User: The target is a DUF642 domain-containing protein from Thermoactinomycetaceae.

Target sequence: MACSNTNILPNGGFKGLSPWKGHGIRLVLNPIRAGDTSVRMEKGSLLYQNVPGRFDPGCSYYLYFRVYHPNPGQPTPKLLVSVAYLDNRKRLIRSTPLLLNVPHKRPSRFISYFTIVPPPPVSTRYVSVIFISRQGTVLVDYISVVARDVKADSGGQT

Starting minibinder: SKELMDMYYKVSQAALQQQKDQAEAARKNGSPAYEAIRQETIVFAADMGVILPRLAKLLAEADNQ

Folding the sequences together gives this model.
Amino acid sequence: MACSNTNILPNGGFKGLSPWKGHGIRLVLNPIRAGDTSVRMEKGSLLYQNVPGRFDPGCSYYLYFRVYHPNPGQPTPKLLVSVAYLDNRKRLIRSTPLLLNVPHKRPSRFISYFTIVPPPPVSTRYVSVIFISRQGTVLVDYISVVARDVKADSGGQT
Amino acid sequence: SKELMDMYYKVSQAALQQQKDQAEAARKNGSPAYEAIRQETIVFAADMGVILPRLAKLLAEADNQ
């Protein structure tokens, strides 16, 4: 089975908040791209989205996102970023965490991150993308989740 | 809701375990990063011990709407 190689995550560019949910979050102007918005998070903020679907165990998922450290005189932001596979009752099957300390860049810019999420078990009915801010202030934007075929070439392998 | 909080506790526990595994690997390999990883693990556990109960209350209130 071939994976789509396309983004499955709606609204990672934050045109409005829907379908993202959370607490302690708000849309702010994107400091780099005029006319666009990003999500601001503070200590204790939660930002998440559950993507419903059917997920092939032959696909890995690549999470991409960018983070901006807006306040260089404040504590270094600390994030927990995770992709969780949930069953049909939204119970956790497996999660892949990424723990980040977000440096301030000069000049100020978004820093790109990614992580590779192992293929979902066949019982997976949601891919959940979760951001929890542990410290500091960050902007989050440019979020995507791309399903990739675990096979190397179109001709197949193994 | 109760399901959402269970997910966040388990996500946090998985992250803590990954940190512990990284610290143990650094210890076994004699890595100079061991102490830094160990300290970050302690800080993470303390942070989530404060944050998760607060989120549990807020998410439970949101689910009642």

Model: All structures and effects on binding described here are computed predictions, not laboratory measurements.

User: Does the binder mutation Q19L help or hurt?

Model: It helps predicted binding, and this candidate becomes the baseline. The starting design has no reliable placement on the target, whereas L19, in helix 1, rests against target L99. Replacing a polar amide with leucine probably gives that hydrophobic side chain a compatible partner.

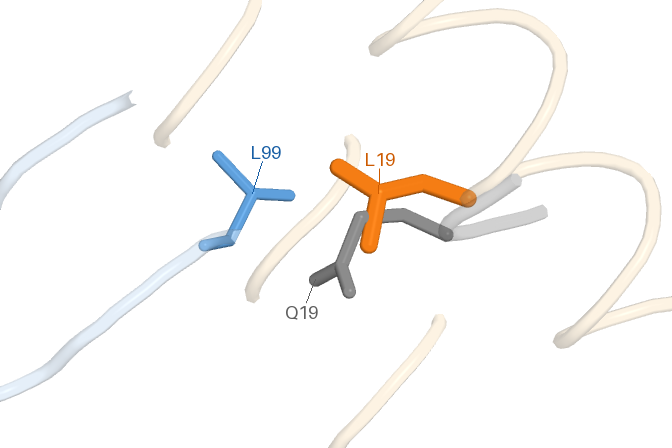
Q19L beside target L99, with the old side chain gray, the new one orange and target residues blue. Here and below, any dashes link polar atoms that lie close in one sampled model; the discussion ignores those that don't recur across predictions.

User: Does L59I weaken the interaction with the target?

Model: No, the modelled interaction tightens greatly, and the mutation is kept. Neither leucine nor isoleucine at this helix 2 position touches the target steadily here. Elsewhere, binder M7 gains contact with target I130, but the contacts leave the size of the improvement unexplained.

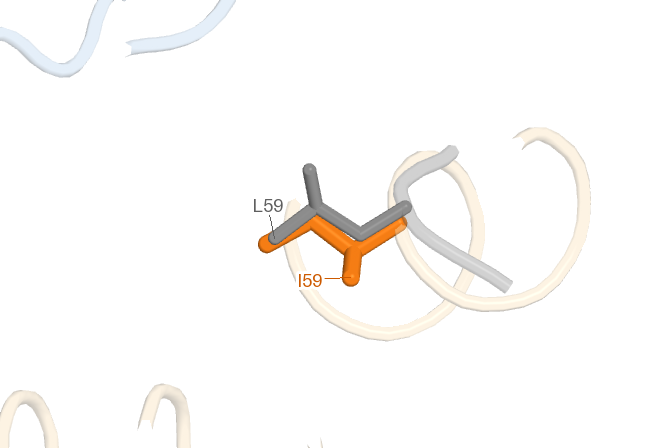
L59I, with no target residue near enough to draw.

User: Does F44H weaken binding?

Model: Yes, predicted binding falls sharply, so F44 stays. From helix 2, its ring lies against target L80, L99 and R134. Histidine is smaller and more polar, likely a poor match for the leucines, and the binder loses its well-defined placement.

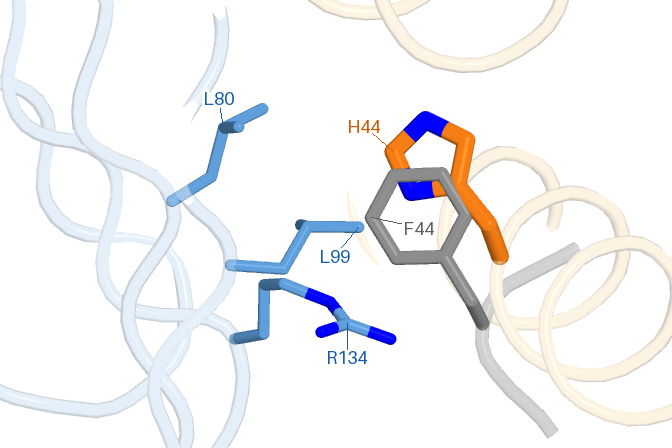
F44H with target L80, L99 and R134.

User: Is the I51Y candidate a better binder than the baseline?

Model: No, it is predicted to be far poorer. In helix 2, I51 sits against target G44 and R134. Tyrosine keeps R134 but trades G44 for I132, while binder M48 loses target I132 and binder D47 gains packing against target R134. The bulky ring may disturb how its neighbors fit.

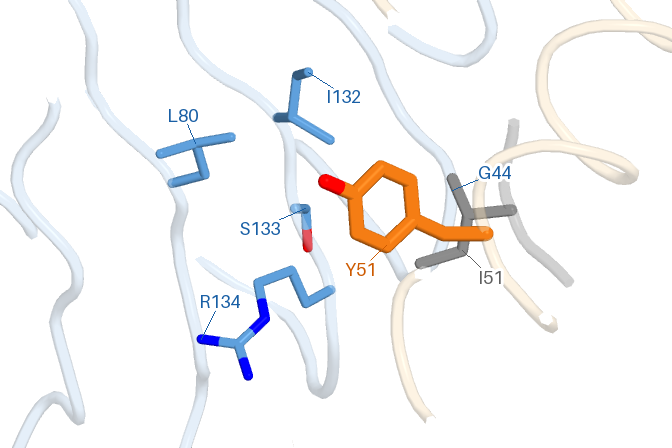
I51Y among target G44, L80, I132, S133 and R134.

User: Would E40R make the binder bind any differently?

Model: Yes, much more weakly in the prediction. E40, in helix 2, forms salt bridges with target K78 and R134, and with arginine no dependable binding arrangement emerges. Reversing the charge presumably turns attraction into repulsion.

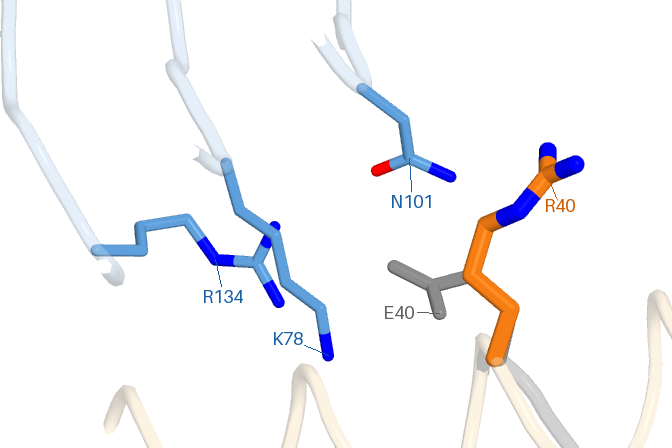
E40R near target K78, N101 and R134.

User: Does L19F undermine what the baseline already does well?

Model: Yes, it badly undermines predicted binding. Binder L19 meets target L99, but the phenylalanine candidate cannot be placed with confidence. Since glutamine also does worse than leucine, this spot seems to need the right shape as well as hydrophobicity.

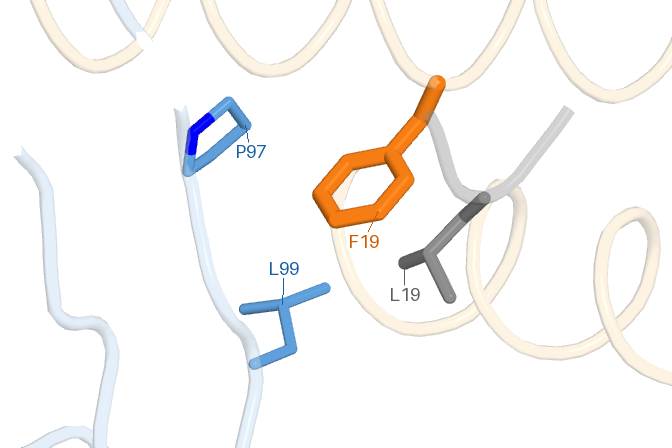
L19F beside target P97 and L99.

User: Does I51K help or hurt?

Model: It hurts predicted binding severely. Binder I51's packing against target G44 and R134 gives way to an uncertain placement. Lysine may be repelled by the arginine, and together with the tyrosine result, this suggests a preference for a compact, nonpolar side chain.

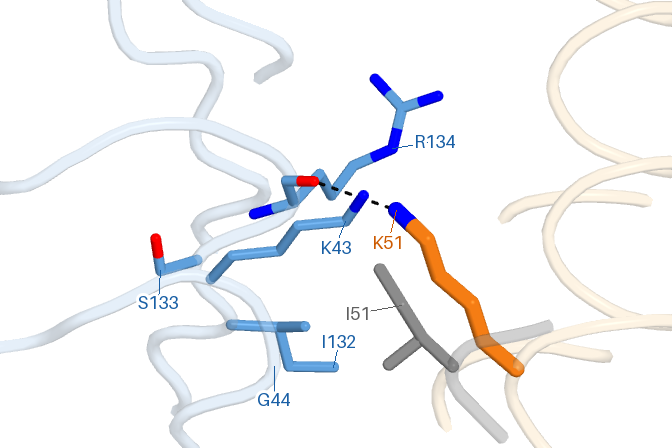
I51K among target K43, G44, I132, S133 and R134.

User: Does A15M weaken the interaction?

Model: Yes, the computed interaction is far weaker. A15, in helix 1, tucks its methyl group against target P97, while methionine leaves the binder without a settled position. There is probably too little room for the longer side chain.

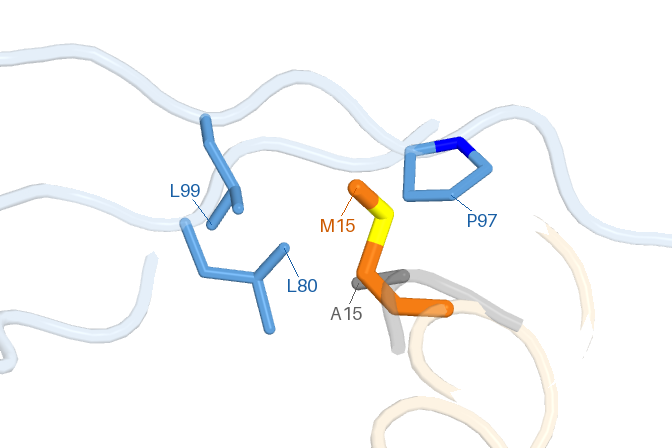
A15M with target L80, P97 and L99.

User: Does A14D weaken binding?

Model: No, it greatly strengthens predicted binding and joins the baseline. A14, in helix 1, only grazes target S95 and P97. Aspartate hydrogen-bonds to both the backbone and the side chain of S95, which likely anchors the helix as a methyl group cannot.

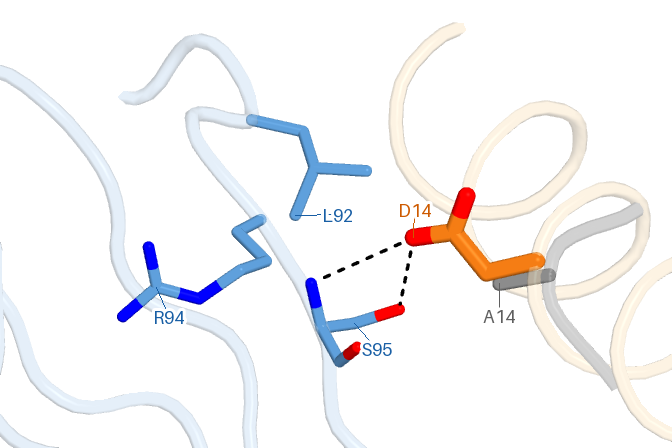
A14D near target L92, R94 and S95.

User: Is the Y8L candidate a better binder than the baseline?

Model: Yes, it is predicted to be better, and the mutation carries forward. Y8, in helix 1, touches target L46, Y48 and I130, whereas leucine retains only L46. The smaller side chain may fit more comfortably, though the contacts alone do not explain the gain.

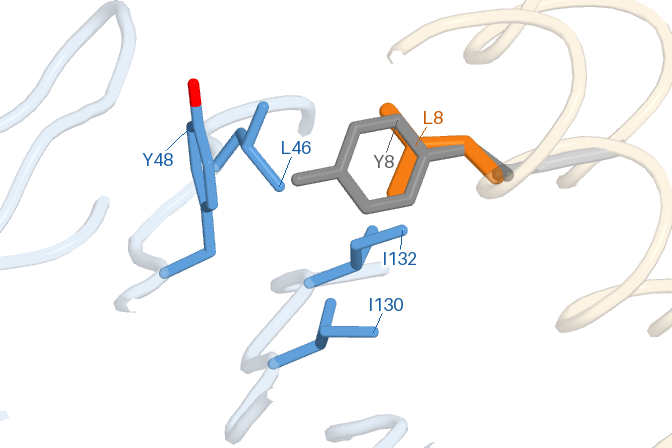
Y8L with target L46, Y48, I130 and I132.

User: Would D47Q change how well the binder holds the target?

Model: No, predicted binding is essentially the same, so D47 stays. Its salt bridge from helix 2 to target R134 is replaced by hydrogen bonds to target R134 and Q135. These may make up for the lost charge pairing.

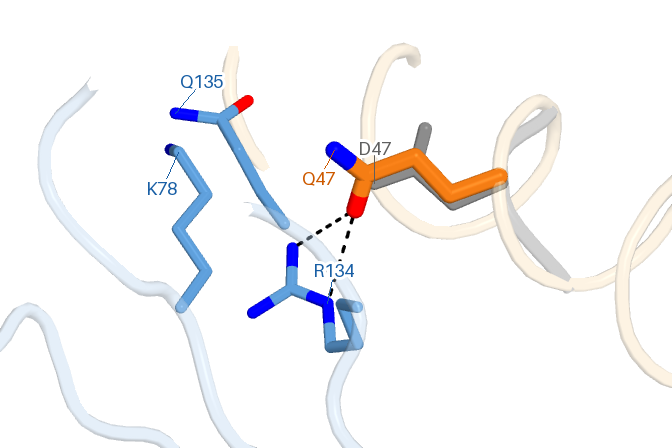
D47Q near target K78, R134 and Q135.

User: Does K10W undermine what the baseline does well?

Model: No, it keeps pace in the prediction, but is not adopted. Both side chains lean on target L92 from helix 1, and a new contact between binder M7 and target L86 brings no clear benefit. Lysine's hydrocarbon stretch may already provide enough packing.

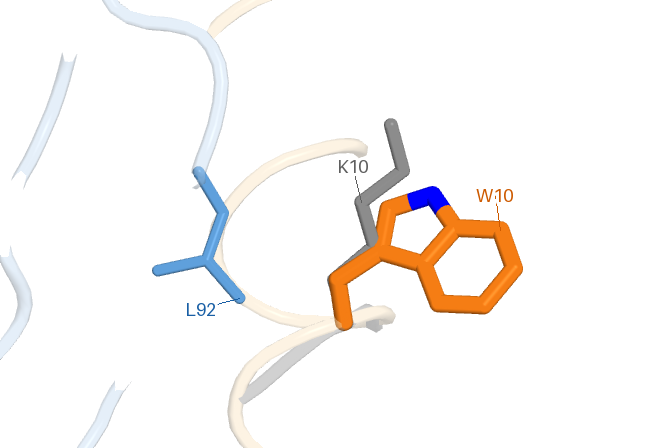
K10W beside target L92.

User: Does I59V help or hurt?

Model: Neither, as modelled, so I59 remains. In the present baseline it touches target H23, and the shorter valine does too. Binder L8 gains contact with target I130, and binder L58 with target H23, perhaps offsetting the lost bulk.

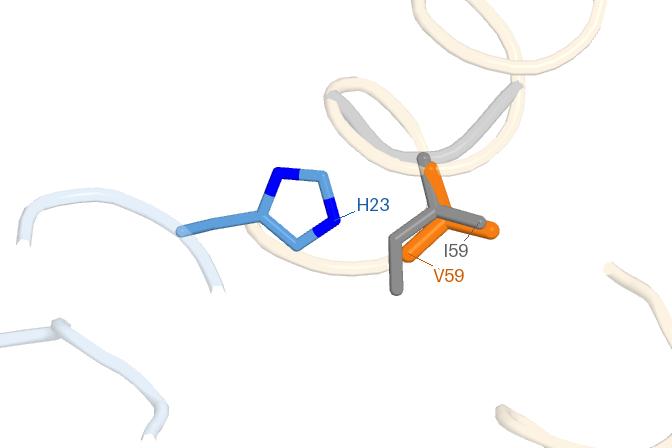
I59V beside target H23.

User: Does K10L weaken the interaction?

Model: No, the predicted interaction is essentially unaffected, and K10 stays. Leucine meets target L92 just as lysine and tryptophan do, suggesting that this contact does not depend on charge or a particular shape.

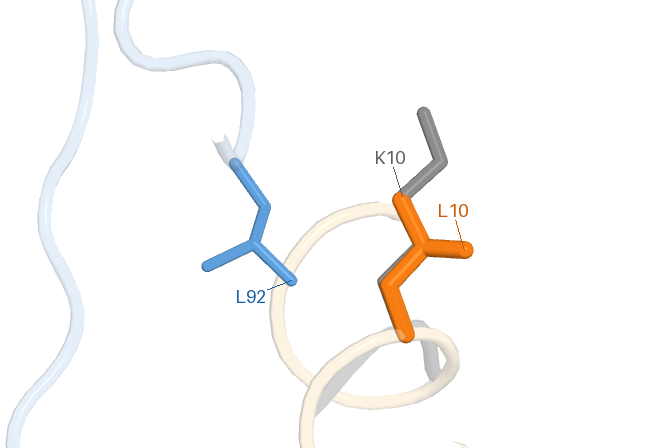
K10L next to target L92.

User: Does L4F weaken binding?

Model: No, computed binding looks unaffected, so L4 is retained. It contacts target Y48 from helix 1, and phenylalanine also reaches target L46. Binder M7 and L8 pick up target L86 and I130, respectively, but extra contacts need not make a better candidate.

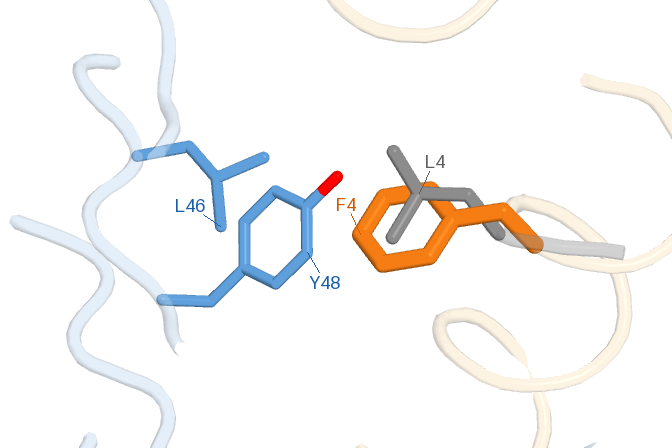
L4F with target L46 and Y48.

User: Is the M48Y candidate a better binder than the baseline?

Model: No, it is expected to be poorer. Binder M48, in helix 2, lies against target I132 and R134. Tyrosine keeps both and adds target L80, which gains contact with binder A15 but loses binder F44. The rigid ring may displace that phenylalanine where flexible methionine accommodates it.

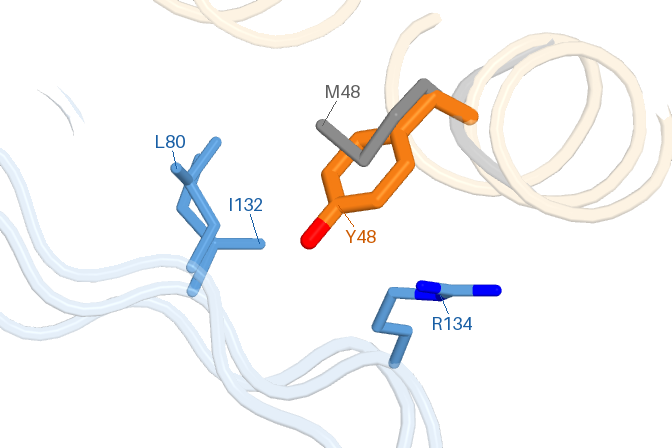
M48Y among target L80, I132 and R134.

User: Would V43I leave binding any different?

Model: No, the prediction is about the same, and V43 stays. Either side chain only brushes target K78 and R134 from helix 2, so the added carbon probably has little to act on.

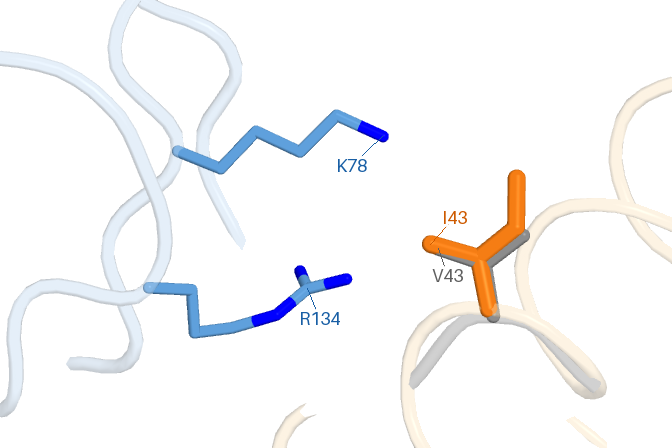
V43I near target K78 and R134.

User: Does D14N undermine the baseline's hold on the target?

Model: No, predicted binding keeps pace, and D14 remains. Asparagine preserves the hydrogen bonds to the backbone and side chain of target S95. This suggests that the advantage over alanine comes from hydrogen bonding rather than negative charge.

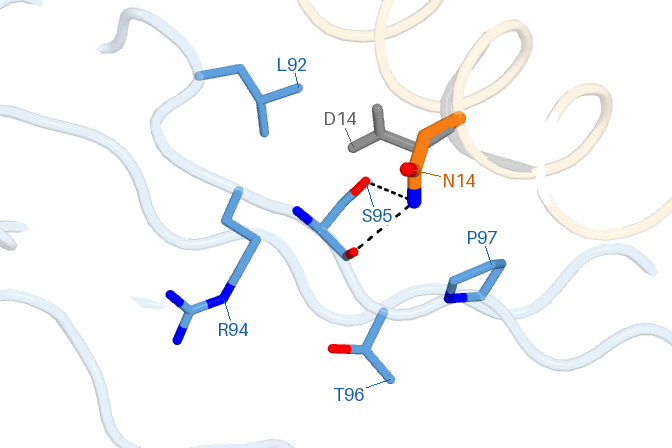
D14N with target L92, R94, S95, T96 and P97.

User: Does A33E help or hurt?

Model: Neither, according to the prediction, so the baseline stands. This helix 2 position makes no consistent target contact as alanine or glutamate, which probably explains why the added charge matters little.

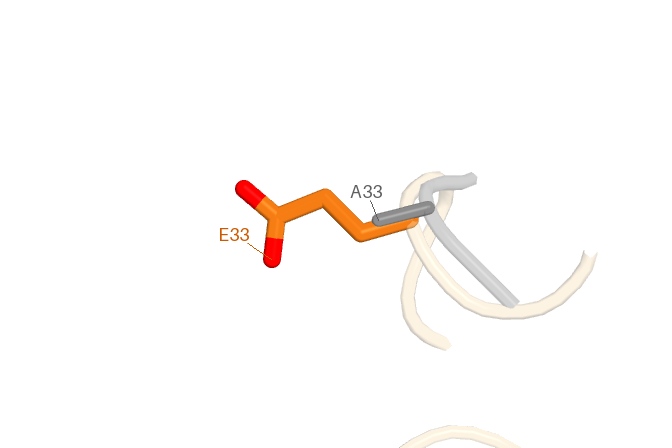
A33E, with no target residue within drawing range.

User: Which candidate is best overall, and what does this target want from a binder?

Model: The best carries Y8L, A14D, Q19L and L59I. It has a confidently modelled interface and is predicted to bind far better than the starting design.

Final sequence: SKELMDMLYKVSQDALQQLKDQAEAARKNGSPAYEAIRQETIVFAADMGVILPRLAKLIAEADNQ

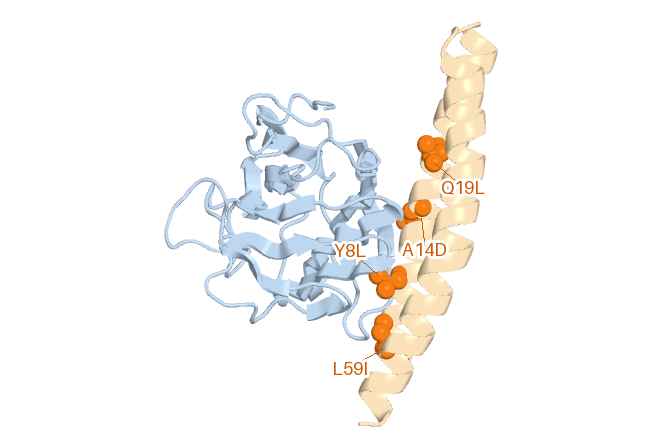
The whole final complex, with the target pale blue, the binder pale orange and side chains that differ from the start as orange spheres.

The predictions favor hydrophobic packing across the target's strands, supported by polar anchors. On binder helix 1, that means leucine at 19 against target L99, leucine at 8 against target L46, a small residue at 15 against target P97, and aspartate or asparagine at 14 to hydrogen-bond with target S95.

On helix 2, they favor phenylalanine at 44 against target L80 and L99, flexible methionine at 48 against target I132, and compact isoleucine at 51 against target G44. Glutamate at 40 pairs with target K78 and R134, and either aspartate or glutamine at 47 also engages that arginine. Isoleucine or valine suits 59, while binder positions 4, 10, 33 and 43 tolerate the mutations tried.

The predictions argue against positive charge at binder positions 40 and 51, histidine at 44, methionine at 15, and the bulky aromatic rings tried at 8, 19, 48 and 51.